Scientist: The binder covers a mostly helical surface of Endoribonuclease L-PSP from Alphaproteobacteria, where a hydrophobic patch is bordered by an acidic loop and another loop carrying proline and lysine.

The target sequence is: MSPASKSKQVIGGANIEGLPISLAVKFGDLVFVSGTVAFDDEDRIVTGGIGAETLQTFRNIEKVLASAGCSLADILKVNVILSDSGDFDQFNAVYKTLFPKNPPARVTMAARLTIDARIEVDVVAGIGAGG

The starting minibinder, 87 residues long, is: QTEEELEREIDALLEEFREEVRRGEATDESVDDFFKRFHELVKEYDGFDDEFPEEMYDYFLEFYEIFEEFRKQQRAKRRDRRRRRRR

Predicted starting complex, target first:
Amino acid sequence: MSPASKSKQVIGGANIEGLPISLAVKFGDLVFVSGTVAFDDEDRIVTGGIGAETLQTFRNIEKVLASAGCSLADILKVNVILSDSGDFDQFNAVYKTLFPKNPPARVTMAARLTIDARIEVDVVAGIGAGG
Amino acid sequence: QTEEELEREIDALLEEFREEVRRGEATDESVDDFFKRFHELVKEYDGFDDEFPEEMYDYFLEFYEIFEEFRKQQRAKRRDRRRRRRR
Repeated sequence: MSPASKSKQVIGGANIEGLPISLAVKFGDLVFVSGTVAFDDEDRIVTGGIGAETLQTFRNIEKVLASAGCSLADILKVNVILSDSGDFDQFNAVYKTLFPKNPPARVTMAARLTIDARIEVDVVAGIGAGG
Repeated sequence: QTEEELEREIDALLEEFREEVRRGEATDESVDDFFKRFHELVKEYDGFDDEFPEEMYDYFLEFYEIFEEFRKQQRAKRRDRRRRRRR
């Protein structure tokens, strides 16, 4: 494969907020979505706790996936970082509603995030993977 | 707890939050309380290992719509307070 024939496709914007990050990258039928947090339309982390942040984060991911022709049902892998492991059960209750059948593979860990947020999520989706 | 009972209780919880928002009485604590109570409902339903009701995503979207209205009200209250202070 020559350099001119690479098929990686940037989705939804590159160099987000001046950082060397694409919002998502498509390669073949796979879509890799960058770490996403619960920003609202004013670029603020929503208030209301881990439930609200989980809800908003997955709505944000859903919008990115839609621009690539996917939905949450097409997600194959989810990586979750919680800033407080004590939030796991409430996070998971909301998460269960998003994947009622055949949930994706997942890892969940706790770590200090680089911004003041309770959760950050990235996903890999496959176009058409949800049927 | 059965699927029918879970759905009935989720509907009641959503309606309660919707009414708080409609009356202008909802707060960030109202949102947090909703999710804590939602968590308790899901925990009681945890008898289905492989499948949850397909309607759960529709409830999630419904809550998001109510939450959006709440956020709009909060923005409007901030603007009204600013106008009052400038008088």

Colleague: All the structures are computed, and whether binding rises or falls is a prediction that no measurement has confirmed. Each step makes substitutions in the best design so far.

Scientist: The binder's Phe60, in helix 3, rests against target Leu55, Val94 and Leu98. How does F60Y fare?

Colleague: It is predicted to fare far worse and is dropped. No reliable bound arrangement emerges, so there are no contacts to interpret. Burying a hydroxyl is costly without a hydrogen-bond partner, which this particular design may fail to bring within reach.

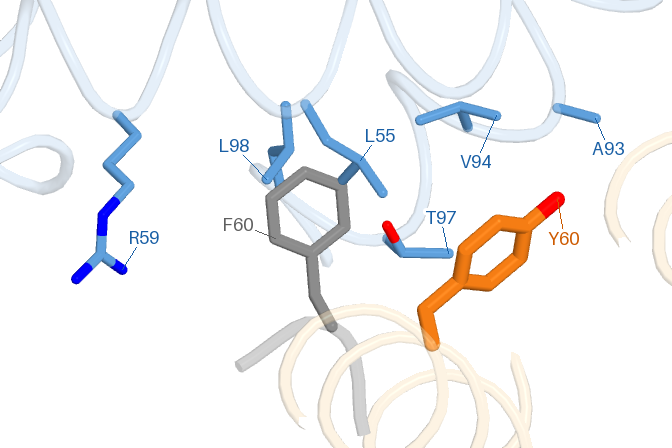
F60Y, with the old side chain in gray, the new one in orange, and target residues including Leu55, Val94 and Leu98 in blue. Throughout, dashed lines are the polar contacts of just the one model drawn; a bond that most other predictions lack is treated as absent in the text.

Scientist: In binder helix 2, His39 touches target Asp89, Gln90 and Ala93, and Val42 also touches Ala93. In helix 3, Tyr64 lies against target Leu55, Gln56 and Arg59, hydrogen-bonding to Gln56. Does H39N/V42A/Y64A make the binder stick better?

Colleague: No, predicted binding worsens. The binder sits differently: Asn39 meets target Val46 and hydrogen-bonds to Gln56, Ala42 grazes target Gly48, and Ala64 touches target Thr97. Losing the large tyrosine may remove an anchor, but the three effects cannot be separated.

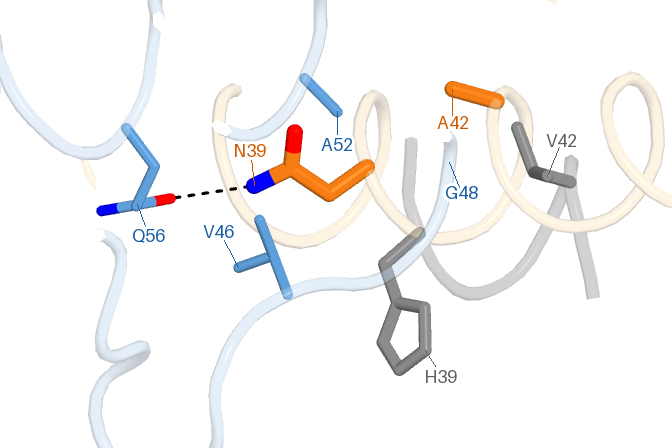
H39N and V42A near target Val46, Gly48 and Gln56, with the old binder overlaid on the new pose.

Scientist: Binder Phe38, in helix 2, touches target Thr97. In helix 3, Tyr57 hydrogen-bonds to target Glu62 and contacts Leu72 and Leu98, while Arg78 sits near the like-charged target Arg44. Any binding penalty from F38M/Y57E/R78E?

Colleague: Yes, a large predicted penalty, and the binder cannot be placed with confidence. One possible cause is putting a carboxylate beside the target's acidic Glu62 and its leucines, though the other substitutions may contribute.

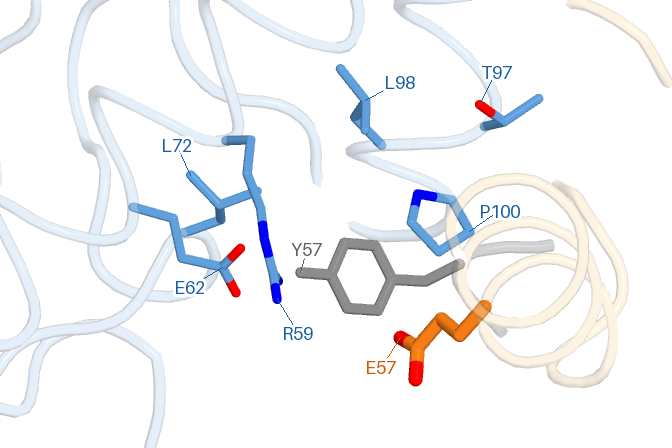
Y57E near target Glu62, Leu72 and Leu98.

Scientist: In binder helix 3, Glu51 touches target Lys101, Phe52 touches target Lys96 and shares a backbone hydrogen bond with Pro100, and Phe60 covers the hydrophobic patch. Does E51R/F52Q/F60V leave binding intact?

Colleague: No, it impairs modelled binding, so the starting design stays. Arg51 and Gln52 only brush the target, while Val60 meets target Leu55, Thr97 and Leu98. Removing two aromatic rings probably buries less surface, although no single substitution can be blamed.

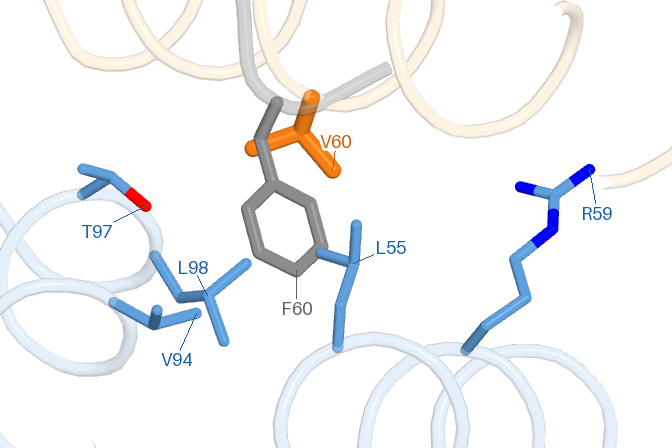
F60V among target Leu55, Val94, Thr97 and Leu98.

Scientist: Binder Arg71, in helix 3, forms salt bridges with target Asp40 and Asp41. Is the R71Q version a better binder?

Colleague: No, they are predicted to be on par, and Arg71 stays. Gln71 leans on target Val46, while binder Arg75 and Arg79 gain salt bridges to the acidic loop, which may compensate.

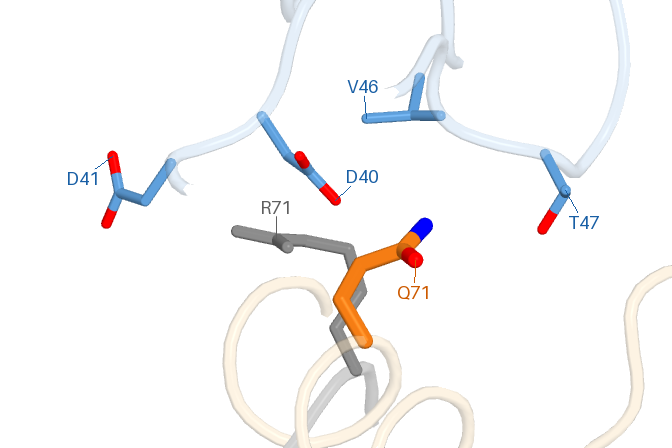
R71Q near target Asp40, Asp41 and Val46.

Scientist: Binder Pro53, early in helix 3, hardly reaches target Pro100. Is P53A predicted to be an improvement?

Colleague: Yes, an improvement, and it is carried forward. Ala53 settles against Pro100. Binder Asp50 also gains contact with target Pro100 and Lys101, and binder Lys36 with target Gln90, though some packing elsewhere is lost. Replacing the rigid proline may let the helix fit closer to this loop.

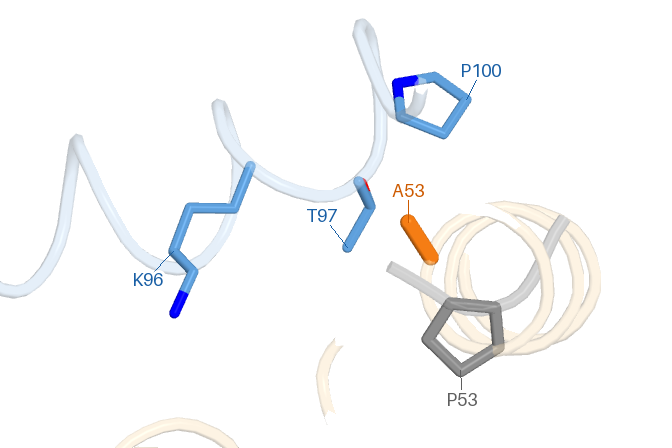
P53A near target Lys96, Thr97 and Pro100.

Scientist: Binder His39 now touches target Asp89 and Ala93. How does H39A fare against the best design so far?

Colleague: It fares better in the prediction and is kept. Ala39 contacts target Gln90, binder Phe38 regains target Thr97, and binder Val42 regains target Ala93 and adds a backbone hydrogen bond to target Lys96. A small side chain probably lets helix 2 seat more snugly.

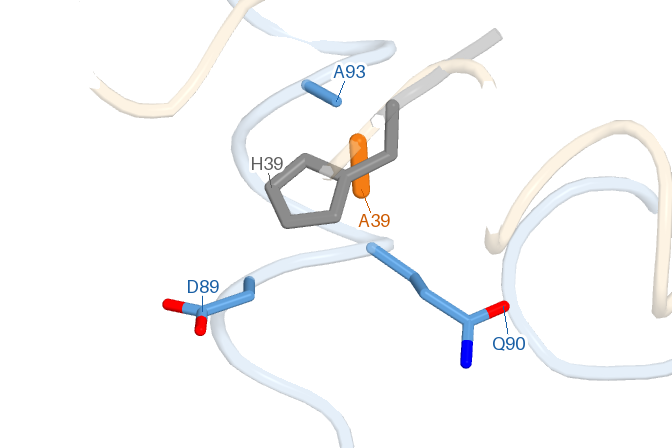
H39A beside target Asp89, Gln90 and Ala93.

Scientist: Binder Ala53 lies against target Pro100 and Lys101. Does A53F make the binder stick better?

Colleague: No, it makes computed binding worse. Phe53 keeps Pro100 but loses Lys101, and binder Met56 loses target Pro100. The ring may be too bulky for the close approach that alanine allows.

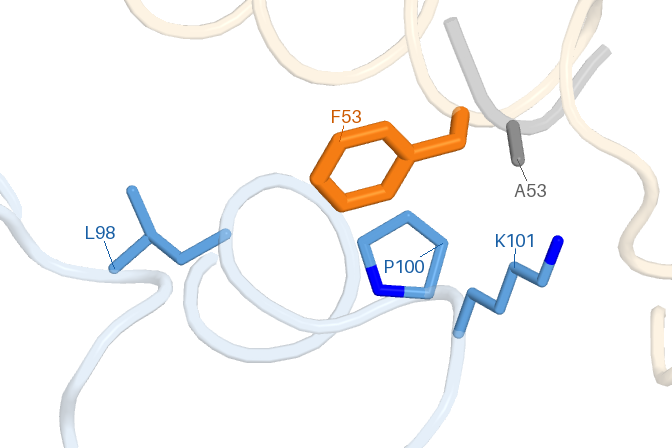
A53F beside target Leu98, Pro100 and Lys101.

Scientist: Binder Phe38 rests on target Ala93 and Thr97. Any penalty from F38Q?

Colleague: Yes, a penalty is predicted. Gln38 touches Ala93 and hydrogen-bonds to its backbone, but loses Thr97, and binder Ala53, Met56 and Tyr57 each lose contact too. The polar bond apparently cannot replace the ring's broad packing.

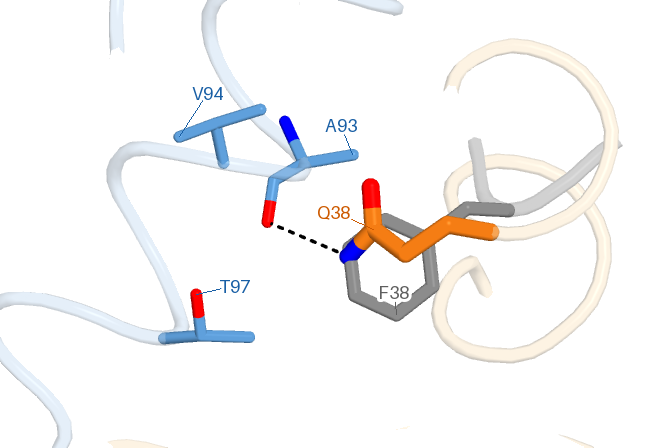
F38Q near target Ala93, Val94 and Thr97.

Scientist: Binder Tyr57 hydrogen-bonds to target Glu62 and, backbone to backbone, to Thr97. Does Y57I leave binding intact?

Colleague: Yes, predicted binding is essentially untouched, and Tyr57 stays. Ile57 keeps the backbone bond and touches target Pro100. The bond to Glu62 seems dispensable when a hydrophobic side chain fills the position.

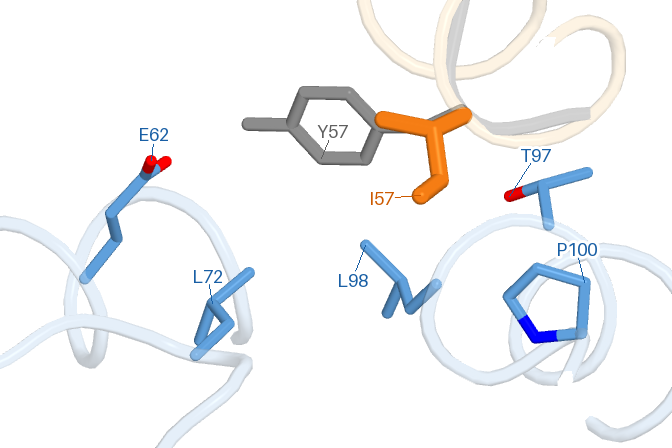
Y57I near target Glu62, Thr97 and Pro100.

Scientist: Binder Lys43, in helix 2, grazes target Lys96. In helix 3, Phe67 covers target Val46, Ala52 and Leu55, and Arg71 pairs with target Asp40 and Asp41. Is K43G/F67W/R71Y a better binder?

Colleague: No, it is expected to be a poorer one. Trp67 keeps the same partners, Tyr71 trades the salt bridges for a hydrogen bond to Asp40, and binder Asp32 and Phe35 lose target Gly48 and Ala52, respectively. Glycine could loosen helix 2, or tryptophan could crowd it, but neither is tested alone.

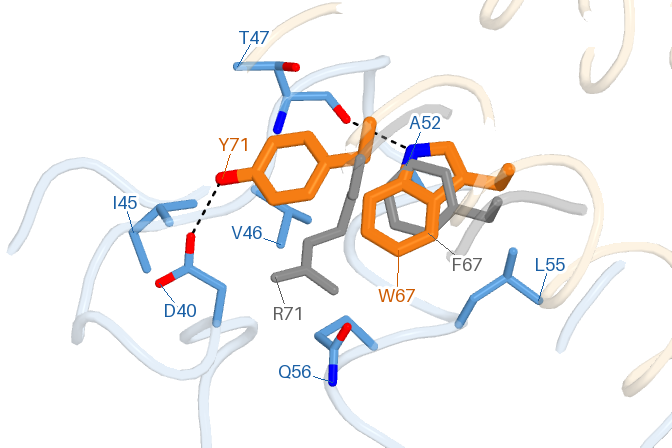
F67W and R71Y near target Asp40, Val46, Ala52 and Leu55.

Scientist: With binder Phe67 still covering target Val46, Ala52 and Leu55, is F67T predicted to be an improvement?

Colleague: No, the predictions are roughly equal, so Phe67 stays. Thr67 touches only Leu55, and binder Arg75 and Arg78 each lose a salt bridge. A small branched side chain seems to supply enough packing here.

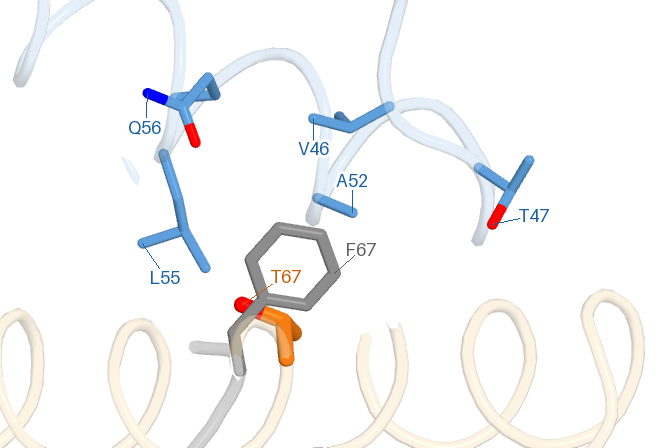
F67T near target Val46, Ala52 and Leu55.

Scientist: In the binder's loop, Tyr45 makes a backbone hydrogen bond to target Lys96, and Phe48 touches target Pro100. Binder Arg78 pairs with target Glu42 and lies against Arg44. How does Y45Q/F48V/R78W fare?

Colleague: About equally in the model, and it is not kept. Val48 still touches Pro100, while Gln45 and Trp78 only skim the target. Binder Phe60 gains contact with target Phe58, which may offset these losses at the rim.

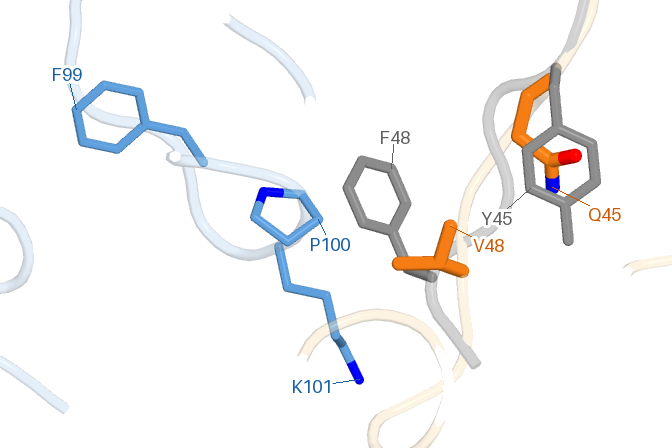
F48V and Y45Q near target Phe99, Pro100 and Lys101.

Scientist: Binder Lys36, in helix 2, rests against target Gln90. Does K36E make the binder stick better?

Colleague: No, predicted binding stays roughly where it is, and Lys36 remains. Glu36 scarcely reaches Gln90, suggesting that neither this contact nor the charge matters much.

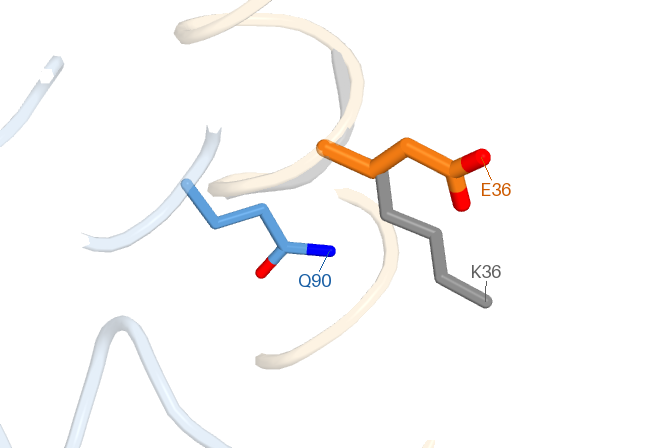
K36E beside target Gln90.

Scientist: Any penalty from F67A, which replaces the binder's ring over target Val46, Ala52 and Leu55?

Colleague: Yes, a large predicted penalty, with no dependable model of the complex. Since threonine is tolerated, aromaticity is probably not the issue. A lone methyl group may be too short to reach even Leu55.

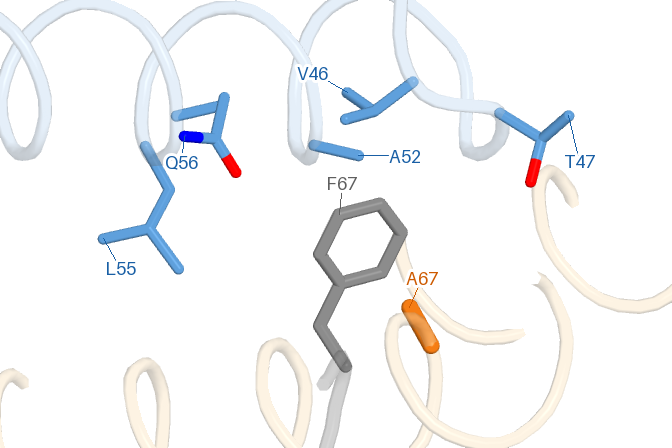
F67A near target Val46, Ala52 and Leu55.

Scientist: Binder Arg78 has its salt bridge to target Glu42, close to Arg44. Does R78Y leave binding intact?

Colleague: Yes, computed binding is essentially unchanged, and Arg78 stays. Tyr78 makes no lasting contact. Losing an attraction and a repulsion together may roughly cancel out.

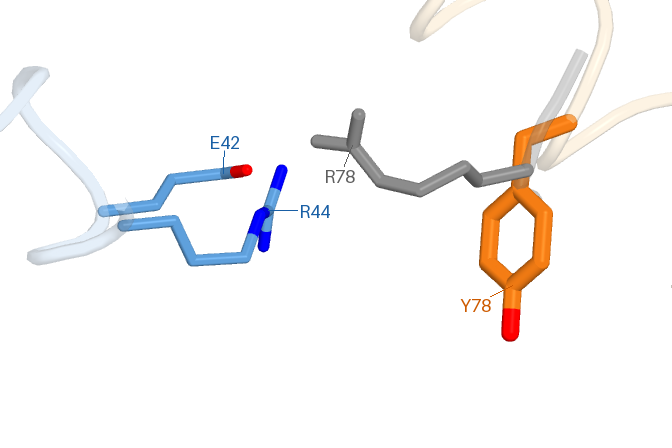
R78Y near target Glu42 and Arg44.

Scientist: Binder Val42 touches target Ala93 and has a backbone hydrogen bond to Lys96. Binder Asp49, in the loop, has no regular partner, and binder Phe60 lies on target Leu55 and Leu98. Is V42L/D49S/F60Y a better binder?

Colleague: Yes, it is predicted to be the better binder, and all three substitutions are kept. Leu42 retains the backbone bond and leans on Lys96, while Ser49 stays free. Tyr60 contacts target Leu55, Val94 and Leu98 and hydrogen-bonds to the backbone of target Leu55 and Arg59. F60Y alone is predicted to be far worse in the starting design, so context matters: the accompanying or earlier substitutions may position the hydroxyl to find partners. None of the three can take sole credit.

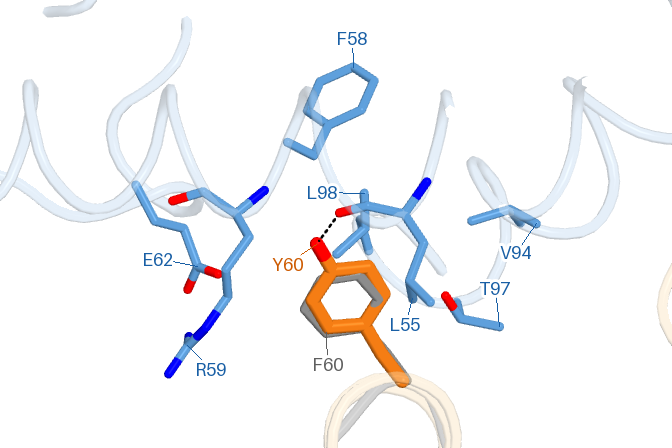
F60Y among target Leu55, Arg59, Val94 and Leu98.

Scientist: Binder Glu19, in helix 1, has no consistent contact with the target. Is E19Q predicted to be an improvement?

Colleague: No, the predictions are roughly equal, and Glu19 stays. Gln19 also lies away from the interface, which likely explains why.

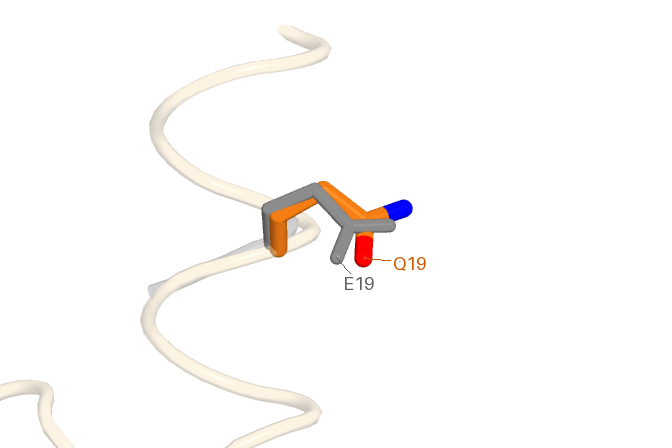
E19Q, with no target residue close enough to be drawn.

Scientist: Which design is best overall?

Colleague: The one carrying H39A/V42L/D49S/P53A/F60Y. It is predicted to bind far better than the start, and its interface is modelled with confidence.

Its sequence is: QTEEELEREIDALLEEFREEVRRGEATDESVDDFFKRFAELLKEYDGFSDEFAEEMYDYYLEFYEIFEEFRKQQRAKRRDRRRRRRR

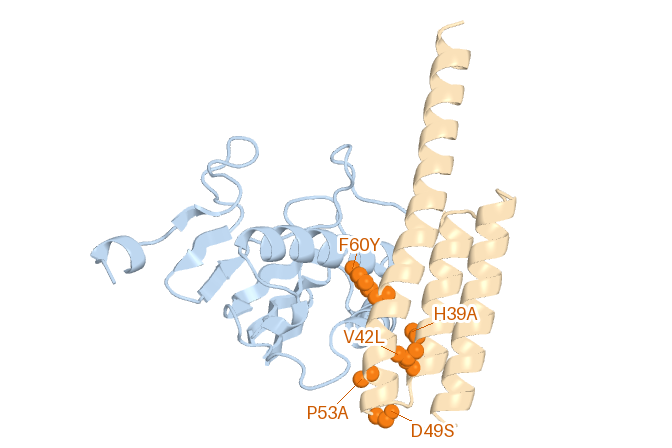
The whole final complex, with the target in pale blue, the binder in pale orange, and side chains that differ from the start as orange spheres.

Scientist: What does this target want from a binder?

Colleague: The predictions favor a hydrophobic core, with binder Phe35, Tyr60, Phe63, Tyr64 and Phe67 covering the patch around target Ala52, Leu55, Val94 and Leu98. Positions 35 and 63 are supported only by their contacts. Tyrosine suits position 60 in a setting where its hydroxyl reaches the target backbone. Position 67 accepts phenylalanine or threonine, 57 accepts tyrosine or isoleucine, and 38 prefers phenylalanine to glutamine.

Around that core, they favor alanine at binder positions 39 and 53, facing target Gln90 and Pro100, with binder Leu42 beside target Lys96. Binder Arg71, Arg75 and Arg78 complement the acidic loop, though either 71 or 78 can lose its charge with little predicted effect.

They disfavor alanine at binder position 67 and proline or a bulky ring at 53. Less certainly, because these come with other substitutions, they also argue against an acid at 57 and against shrinking the aromatic residues at 60 and 64.